# Substitutions in a minibinder against a DUF2513 domain

A phenylalanine on a helix near the target's N-terminus sits at the heart of this site, surrounded by side chains from a 64-residue minibinder. The target is a DUF2513 domain-containing protein from Bacillota. All structures and binding effects reported here come from prediction rather than measurement.

Target sequence: MNNIFNSTFEVSLRILIILSEYQDTHISTDTIAAIDFISIYGAEFEISDTNLHGDNIFKFSEFTSRRTLIQQGVKKLVLQNLISVLPSEDGFTYHINNNGRKYINLFESNYAHTYKEMCHKARQFILNRTEKDVLKMINELSIYSLKKRGI

Starting binder sequence: MLKELIKAVKQAKTKMEKDYIILLIKFYLMLQDNGDVDEEEYEDDDGDEYVILKTKNKIIKLKI

Predicted complex (target, then binder):
């Protein structure tokens, strides 16, 4: 059992990268989850030639689990003073804080650069869509992909 | 956690996968030590490549 992958720890790294790209913009956990999923599975959204983590026939199950992990990840990052939370009538939104920005300079790997580029493409993909519509698209794509592969 | 990440680097099949896991190791070390992680790359006489990660408290050598 490899508890590191698909863990709160793993998604916390990617959350920090996403929020560094949003800078002072406050975004919800559902937006974070959508950006992460679209960035990893860019080929499914026709914004890249390949999927960053390869193909995964259980994308639907992974996305549902990922949303829960992202909710846990932002709480961890807030407790570690790397991101800040802004409550609103519609829920909580998050942004990277000054302490978290110090970590950005450590993310100079080929993976981090590629993931950041996918985040830019994912942000453009969702620009003219509601959060609800994006989440619906991801769910429908995940169900369709499972049916197509005979699972 | 650190032992599992080190094992995962050894088992990784592509450079991109190795880069991702090394980034996870750097993140882990920063959270534990609340400080910077220095990275050095090294190639030995046989052409084998290594990454060396250094903190105030640890030095980790990874064969890639």
């Amino acid at each position: 059992m490899n508890n590191i992958f698909n863990s709160t720890f793993e998604v916390s790294l990617r959350i920090l990268i996403i929020l560094s790209e949003y800078q002072d913009t406050h975004i919800s956990t559902d937006t974070i989850a959508a950006i992460d999923f679209i960035s990893i599975y860019g080929a499914e959204f026709e914004i890249s030639d390949t999927n960053l983590h390869g193909d995964n026939i259980f994308k639907f199950s992974e996305f549902t689990s990922r949303r829960t992990l992202i909710q846990q990840g932002v709480k961890k990052l807030v407790l570690q003073n790397l991101i800040s939370v802004l409550p609103s009538e519609d829920g909580f939104t998050y942004h990277i804080n000054n302490n978290g920005r110090k970590y950005i300079n450590l993310f100079e790997s080929n993976y981090a650069h590629t993931y950041k580029e996918m985040c830019h493409k994912a942000r453009q993909f969702i620009l003219n869509r509601t959060e609800k519509d994006v989440l619906k698209m991801i769910n429908e794509l995940s169900i369709y992909s499972l049916k197509k592969r005979g699972i | 956690m650190l032992k599992e990440l080190i094992k995962a680097v050894k088992q990784a099949k592509t450079k991109m996968e190795k880069d991702y896991i090394i980034l996870l190791i750097k993140f882990y070390l920063m959270l534990q030590d609340n400080g910077d992680v220095d990275e050095e790359e090294y190639e030995d006489d046989d052409g084998d490549e290594y990454v060396i990660l250094k903190t105030k408290n640890k030095i980790i050598k990874l064969k890639i």

That phenylalanine is target Phe9. The binder's second helix lies across it and extends toward target Leu13, Tyr103 and Phe107, while its first helix meets target Ile4 and Phe5. Each mutant is built on and compared with the template, the best design so far. Substitutions always refer to the binder.

## Leu23Phe and Val37Ile

Binder Leu23, on the second helix, touches target Leu13, Phe107 and Ala112; Val37, in a loop, has no stable contact. Should the binder carry both substitutions, its predicted affinity will fall. Phe23 keeps these partners and adds target Ile17 and Ser109, while Ile37 stays out of contact. The ring may be too bulky here, although its effect is not isolated.

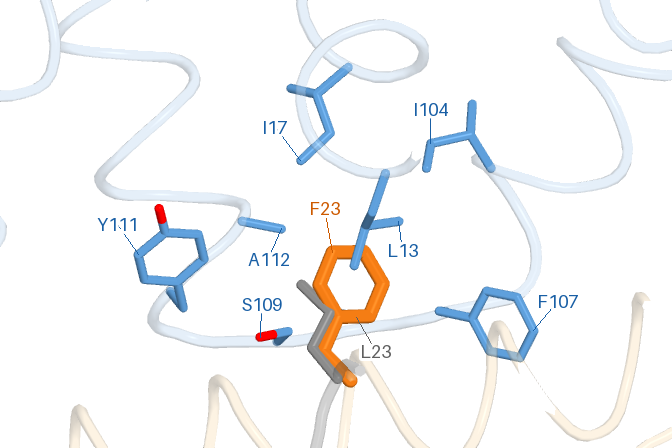
Leu23Phe near target Leu13, Phe107 and Ala112, with the old side chain gray, the new one orange and target residues blue. In every panel, a dashed line is a polar contact in that particular model; the description keeps to bonds found in a majority of the models.

## Glu4Tyr

Binder Glu4, on the first helix, rests against target Ile4. Predicted binding after Glu4Tyr is about unchanged. The tyrosine finds no lasting partner, suggesting that the original contact contributes little.

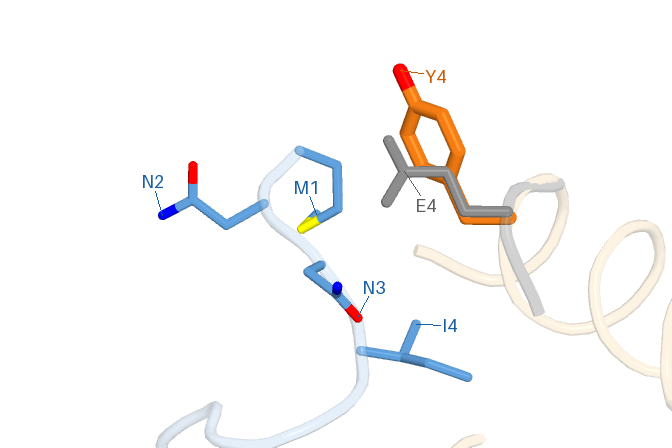
Glu4Tyr beside target Asn2, Asn3 and Ile4.

## Asp19Leu and Leu23Phe

Binder Asp19 grazes target Asn110 and Tyr111, one helical turn from Leu23 and its contacts with target Leu13, Phe107 and Ala112. Bearing both substitutions, the binder is predicted to bind far less strongly. No reliable pose emerges, so contacts cannot explain the result. Losing a polar side chain may compound the crowding at position 23.

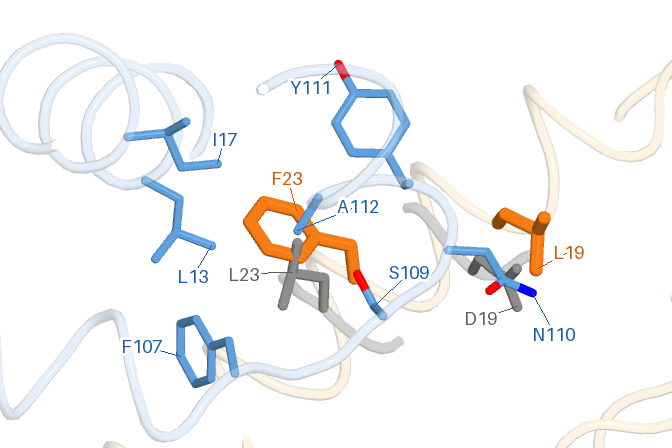
Asp19Leu and Leu23Phe near target Leu13, Phe107, Asn110 and Tyr111.

## Leu23Gly

Binder Leu23 fills the space between target Leu13, Phe107 and Ala112. In the model, Leu23Gly strongly disfavors complex formation. Gly23 retains only a faint touch on Phe107. Removing the side chain probably leaves a hydrophobic cavity, and glycine may also loosen the helix.

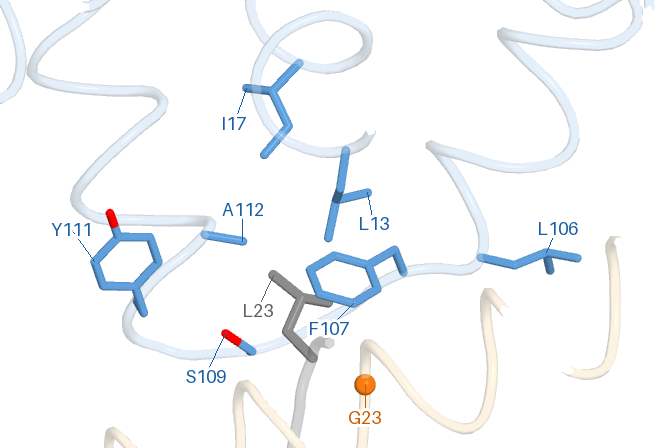
Leu23Gly amid target Leu13, Phe107 and Ala112.

## Glu4Val and Leu5Tyr

Binder Glu4 and Leu5 both contact target Ile4. Should the binder carry this pair of substitutions, its predicted affinity will hold roughly steady. Val4 has no persistent partner, whereas Tyr5 reaches target Phe9 and hydrogen-bonds to Glu10. The new contacts may merely offset those given up.

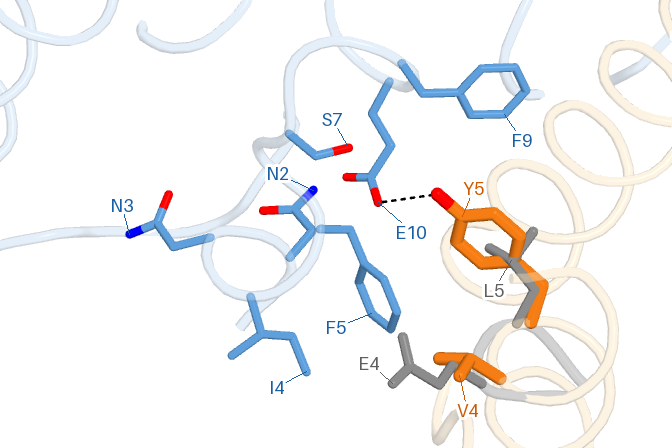
Glu4Val and Leu5Tyr near target Ile4, Phe9 and Glu10.

## Leu24Trp and Tyr28Met

Binder Leu24 lies against target Phe9, Glu10 and Leu13, and Tyr28, a turn along the second helix, also meets Phe9. Computed binding after these substitutions is greatly reduced. The complex has no dependable pose. Tryptophan may overfill the center of the interface, but the lost tyrosine ring could also be responsible.

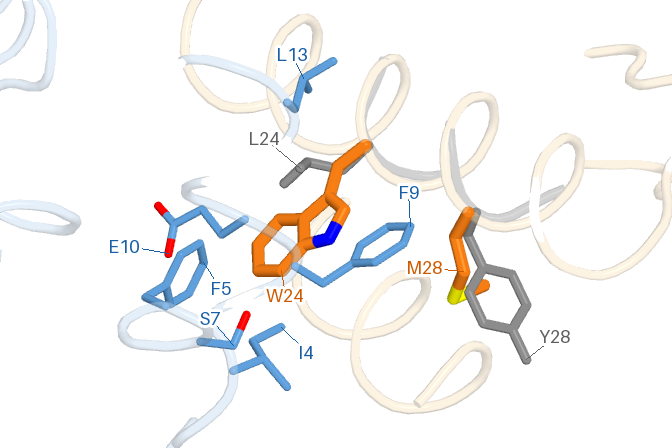
Leu24Trp and Tyr28Met around target Phe9, Glu10 and Leu13.

## Ala8Ser and Leu23Ala

Binder Ala8, on the first helix, touches target Phe5, while Leu23 meets target Leu13, Phe107 and Ala112. Bearing both substitutions, the binder is expected to bind less strongly. Ser8 keeps its contact, but Ala23 reaches only target Phe107 and Tyr111. An underfilled pocket would agree with the glycine result, though the serine may contribute.

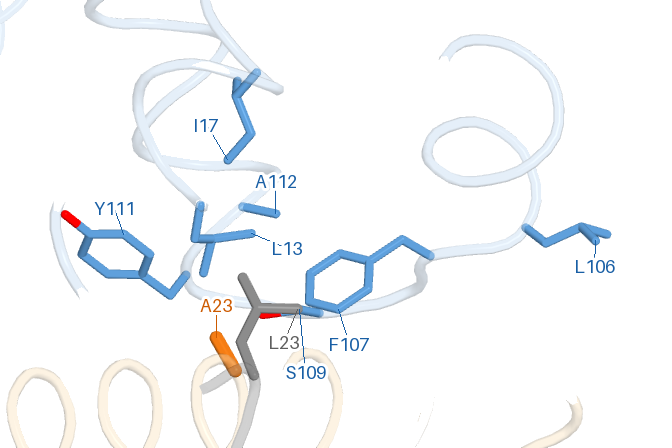
Leu23Ala near target Leu13, Phe107, Tyr111 and Ala112.

## Phe27Leu

Binder Phe27, on the second helix, spans target Phe9, Ser12, Leu13, Tyr103 and Phe107. Phe27Leu likely disfavors complex formation, according to the prediction. Leu27 keeps all these partners except Tyr103. A flat ring probably fits this aromatic-lined pocket better than a shorter, branched chain.

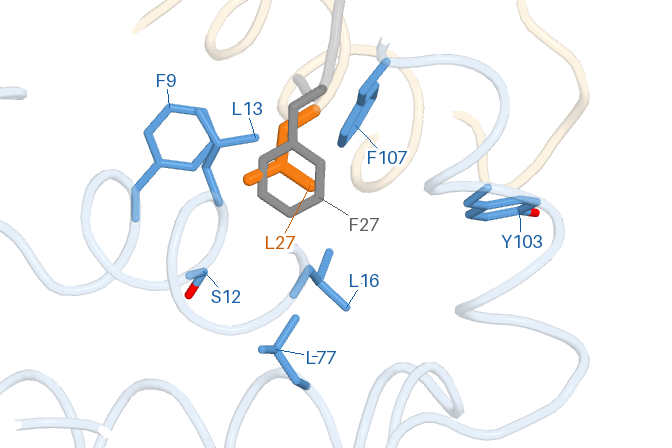
Phe27Leu among target Phe9, Leu13, Tyr103 and Phe107.

## Tyr20Ala

Binder Tyr20, on the second helix, hydrogen-bonds to target Glu10 and Arg14 and lies against His53 and Tyr111. Should the binder carry Tyr20Ala, its modelled affinity will fall. Of these partners, Ala20 keeps only Tyr111. Tyrosine apparently suits this partly polar patch by offering both a ring and a hydroxyl.

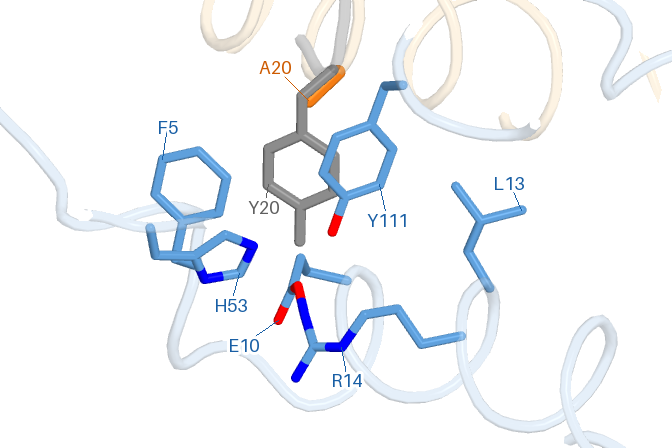
Tyr20Ala facing target Glu10, Arg14, His53 and Tyr111.

## Glu41Arg

Binder Glu41 sits on the first strand, without stable target contact. Predicted binding after Glu41Arg is improved. Arg41 has no lasting partner either, so contacts do not explain the gain; the charge reversal might act at long range or on the binder's own fold. This mutant becomes the template.

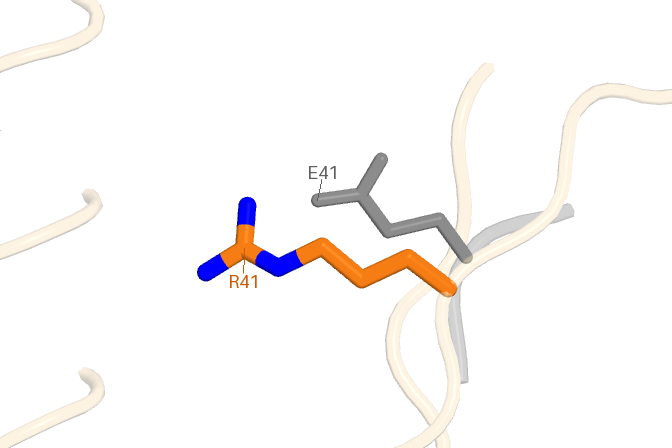
Glu41Arg, with no target residue close enough to be drawn.

## Leu24Met and Leu31Ile

Binder Leu24 touches target Phe9, Glu10 and Leu13, while Leu31, late in the second helix, touches target Gln80 and Tyr103. Bearing both substitutions, the binder is predicted to bind more strongly. Met24 keeps leucine's partners and adds target Ile4 and Phe5; Ile31 has the same partners as before. Methionine's long, flexible chain may follow the surface more closely, though this mutant cannot separate the two effects. Both join Arg41 in the template.

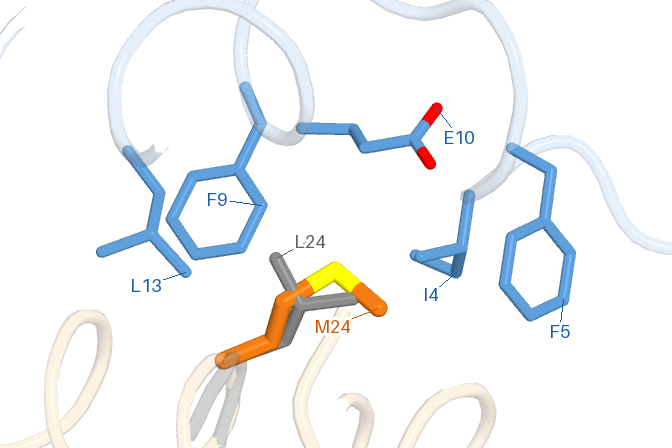
Leu24Met beside target Ile4, Phe5, Phe9, Glu10 and Leu13.

## Leu5Ala and Phe27Ile

Binder Leu5 touches target Ile4, and Phe27 now meets target Leu16 as well as its earlier partners. The model suggests that these substitutions strongly disfavor complex formation. Ala5 still touches Ile4, but Ile27 retains only Phe107, and binder Tyr20 loses its hydrogen bond to target Arg14. Poor filling by the β-branched isoleucine is a plausible cause, although Leu5Ala may share responsibility.

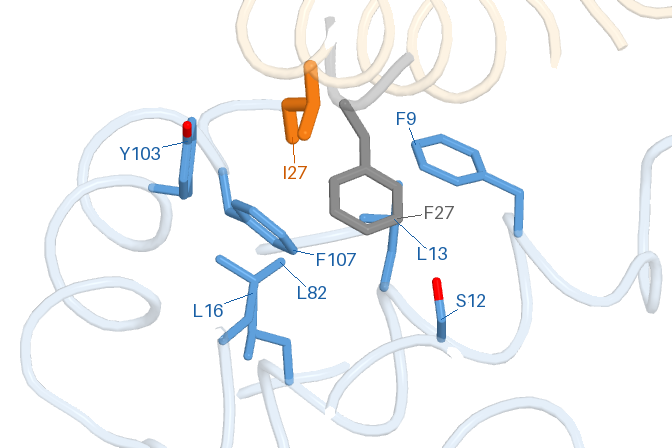
Phe27Ile near target Phe9, Leu13, Leu16, Tyr103 and Phe107.

## Ile31Leu

Binder Ile31 rests on target Gln80 and Tyr103. Should the binder revert to leucine here, its predicted affinity will stay about level. Leu31 touches the same residues, so either isomer seems adequate. This points to Met24 as the likelier source of the earlier paired gain. The template keeps Ile31.

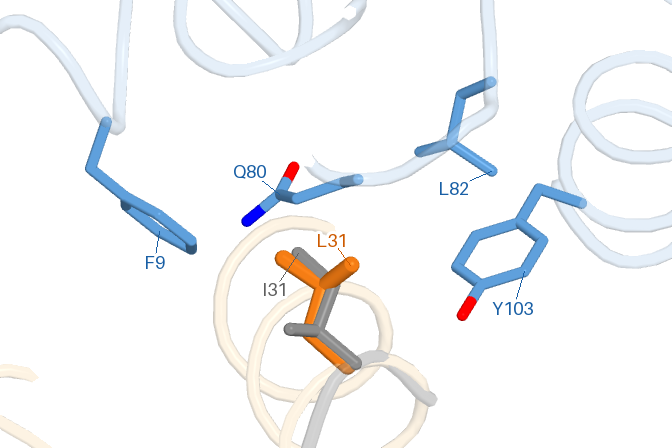
Ile31Leu beside target Gln80 and Tyr103.

## Asn34Gly

Binder Asn34 lies in the loop after the second helix, with no sustained target contact. Computed binding after Asn34Gly is essentially unchanged. Gly34 also stays out of contact, consistent with a peripheral position. Binder Lys26, Phe27 and Met30 lose contact with target Phe107 at no evident cost.

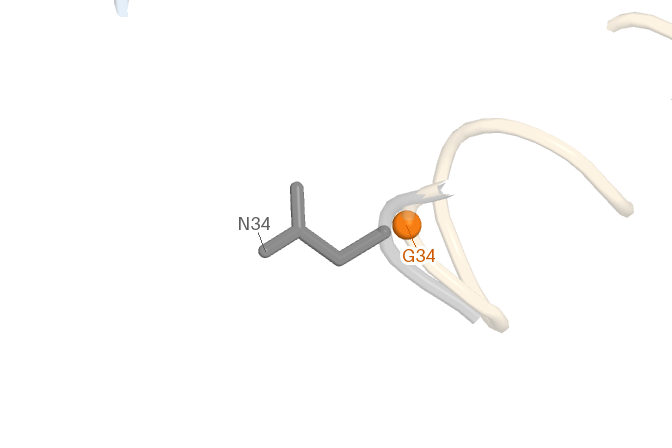
Asn34Gly, with no target residue within drawing range.

## Leu23Tyr

Binder Leu23 still nestles among target Leu13, Phe107 and Ala112. Bearing Leu23Tyr, the binder is expected to bind much less strongly. Tyr23 gains target Ser109 but loses Leu13, and the hydrogen bond from binder Tyr20 to target Arg14 disappears. A large ring with a polar tip probably cannot settle into this pocket. With the smaller variants, this suggests a narrow size preference around leucine.

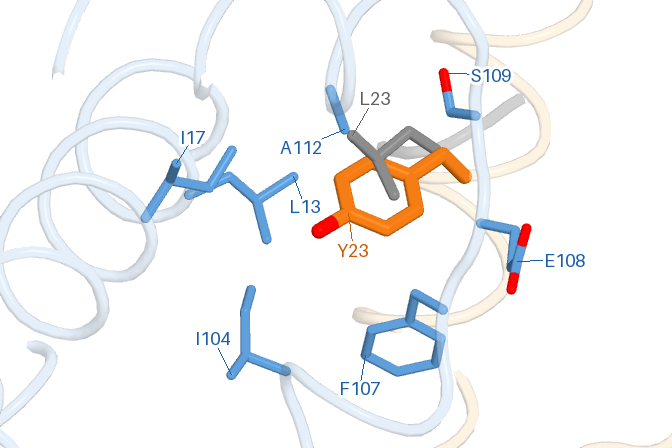
Leu23Tyr near target Leu13, Phe107, Ser109 and Ala112.

## Phe27Trp

Binder Phe27 contacts target Phe9, Ser12, Leu13, Leu16, Tyr103 and Phe107. Phe27Trp is predicted to disfavor complex formation. Trp27 keeps every partner, adds target Leu77 and Leu82, and hydrogen-bonds to Ser12. However, binder Glu4 and Met24 lose target Ile4, so the larger ring may displace the binder. Additional contacts need not mean a better fit.

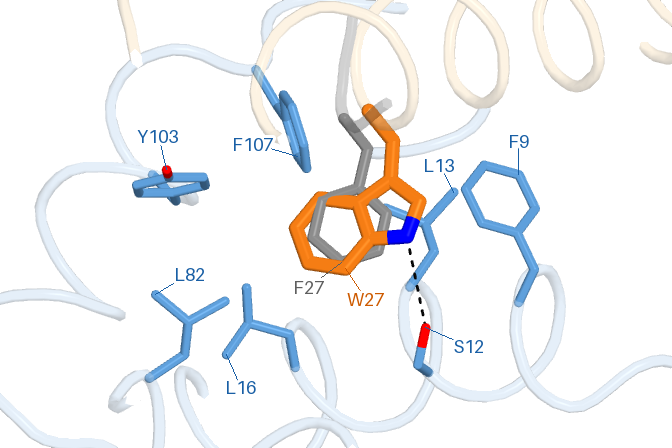
Phe27Trp among target Phe9, Ser12, Leu16, Leu82 and Tyr103.

## Asp19Glu and Lys26Phe

In the template, binder Asp19 hydrogen-bonds to target Asn110, and Lys26, also on the second helix, touches target Phe107. Should the binder carry both substitutions, its modelled affinity will barely move. Glu19 lies against Asn110 and forms a backbone hydrogen bond with target Ser109, while Phe26 meets target Leu106 and Phe107. Any gain may be offset as binder Phe27 and Met30 lose Phe107 and binder Glu39 approaches the like-charged target Glu108.

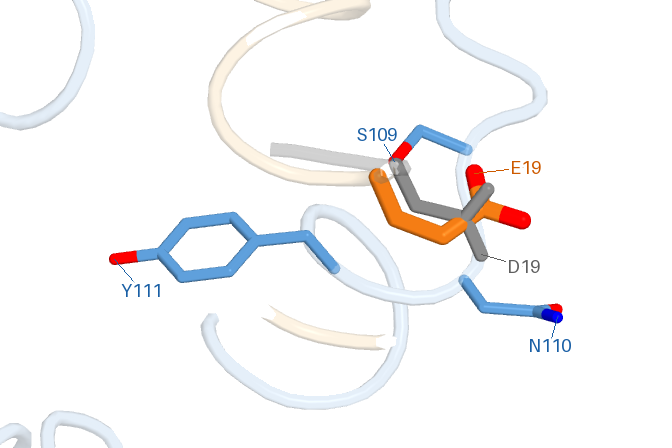
Asp19Glu beside target Ser109, Asn110 and Tyr111.

## The final design

The best design carries Leu24Met, Leu31Ile and Glu41Arg. It is predicted to bind more strongly than the starting binder, and its interface is modelled with confidence.

Final binder sequence: MLKELIKAVKQAKTKMEKDYIILMIKFYLMIQDNGDVDEERYEDDDGDEYVILKTKNKIIKLKI

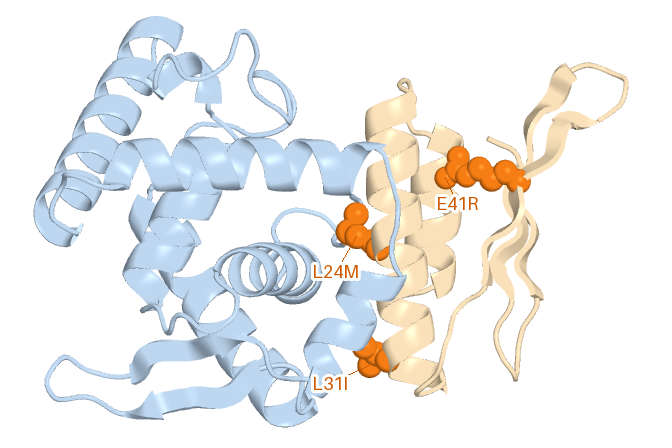
The final complex, with the target pale blue, the binder pale orange and the side chains that differ from the start as orange spheres.

## What the target wants

The predictions favor a closely fitted second helix, with binder positions 20, 23, 24 and 27 carrying the interface. Position 20 suits tyrosine, which hydrogen-bonds to target Glu10 and Arg14. Position 23 suits leucine, between target Leu13, Phe107 and Ala112. Position 24 appears to prefer flexible methionine, spanning target Ile4, Phe5, Phe9 and Leu13. Position 27 suits phenylalanine, amid target Phe9, Leu13, Tyr103 and Phe107.

Positions 4, 31 and 34 tolerate the changes tried, and arginine is favored at 41 for reasons the contacts do not reveal. The predictions argue against shrinking position 20, placing rings or very small residues at 23, and using either aliphatic chains or tryptophan at 27. They also disfavor tryptophan at 24 combined with methionine at 28.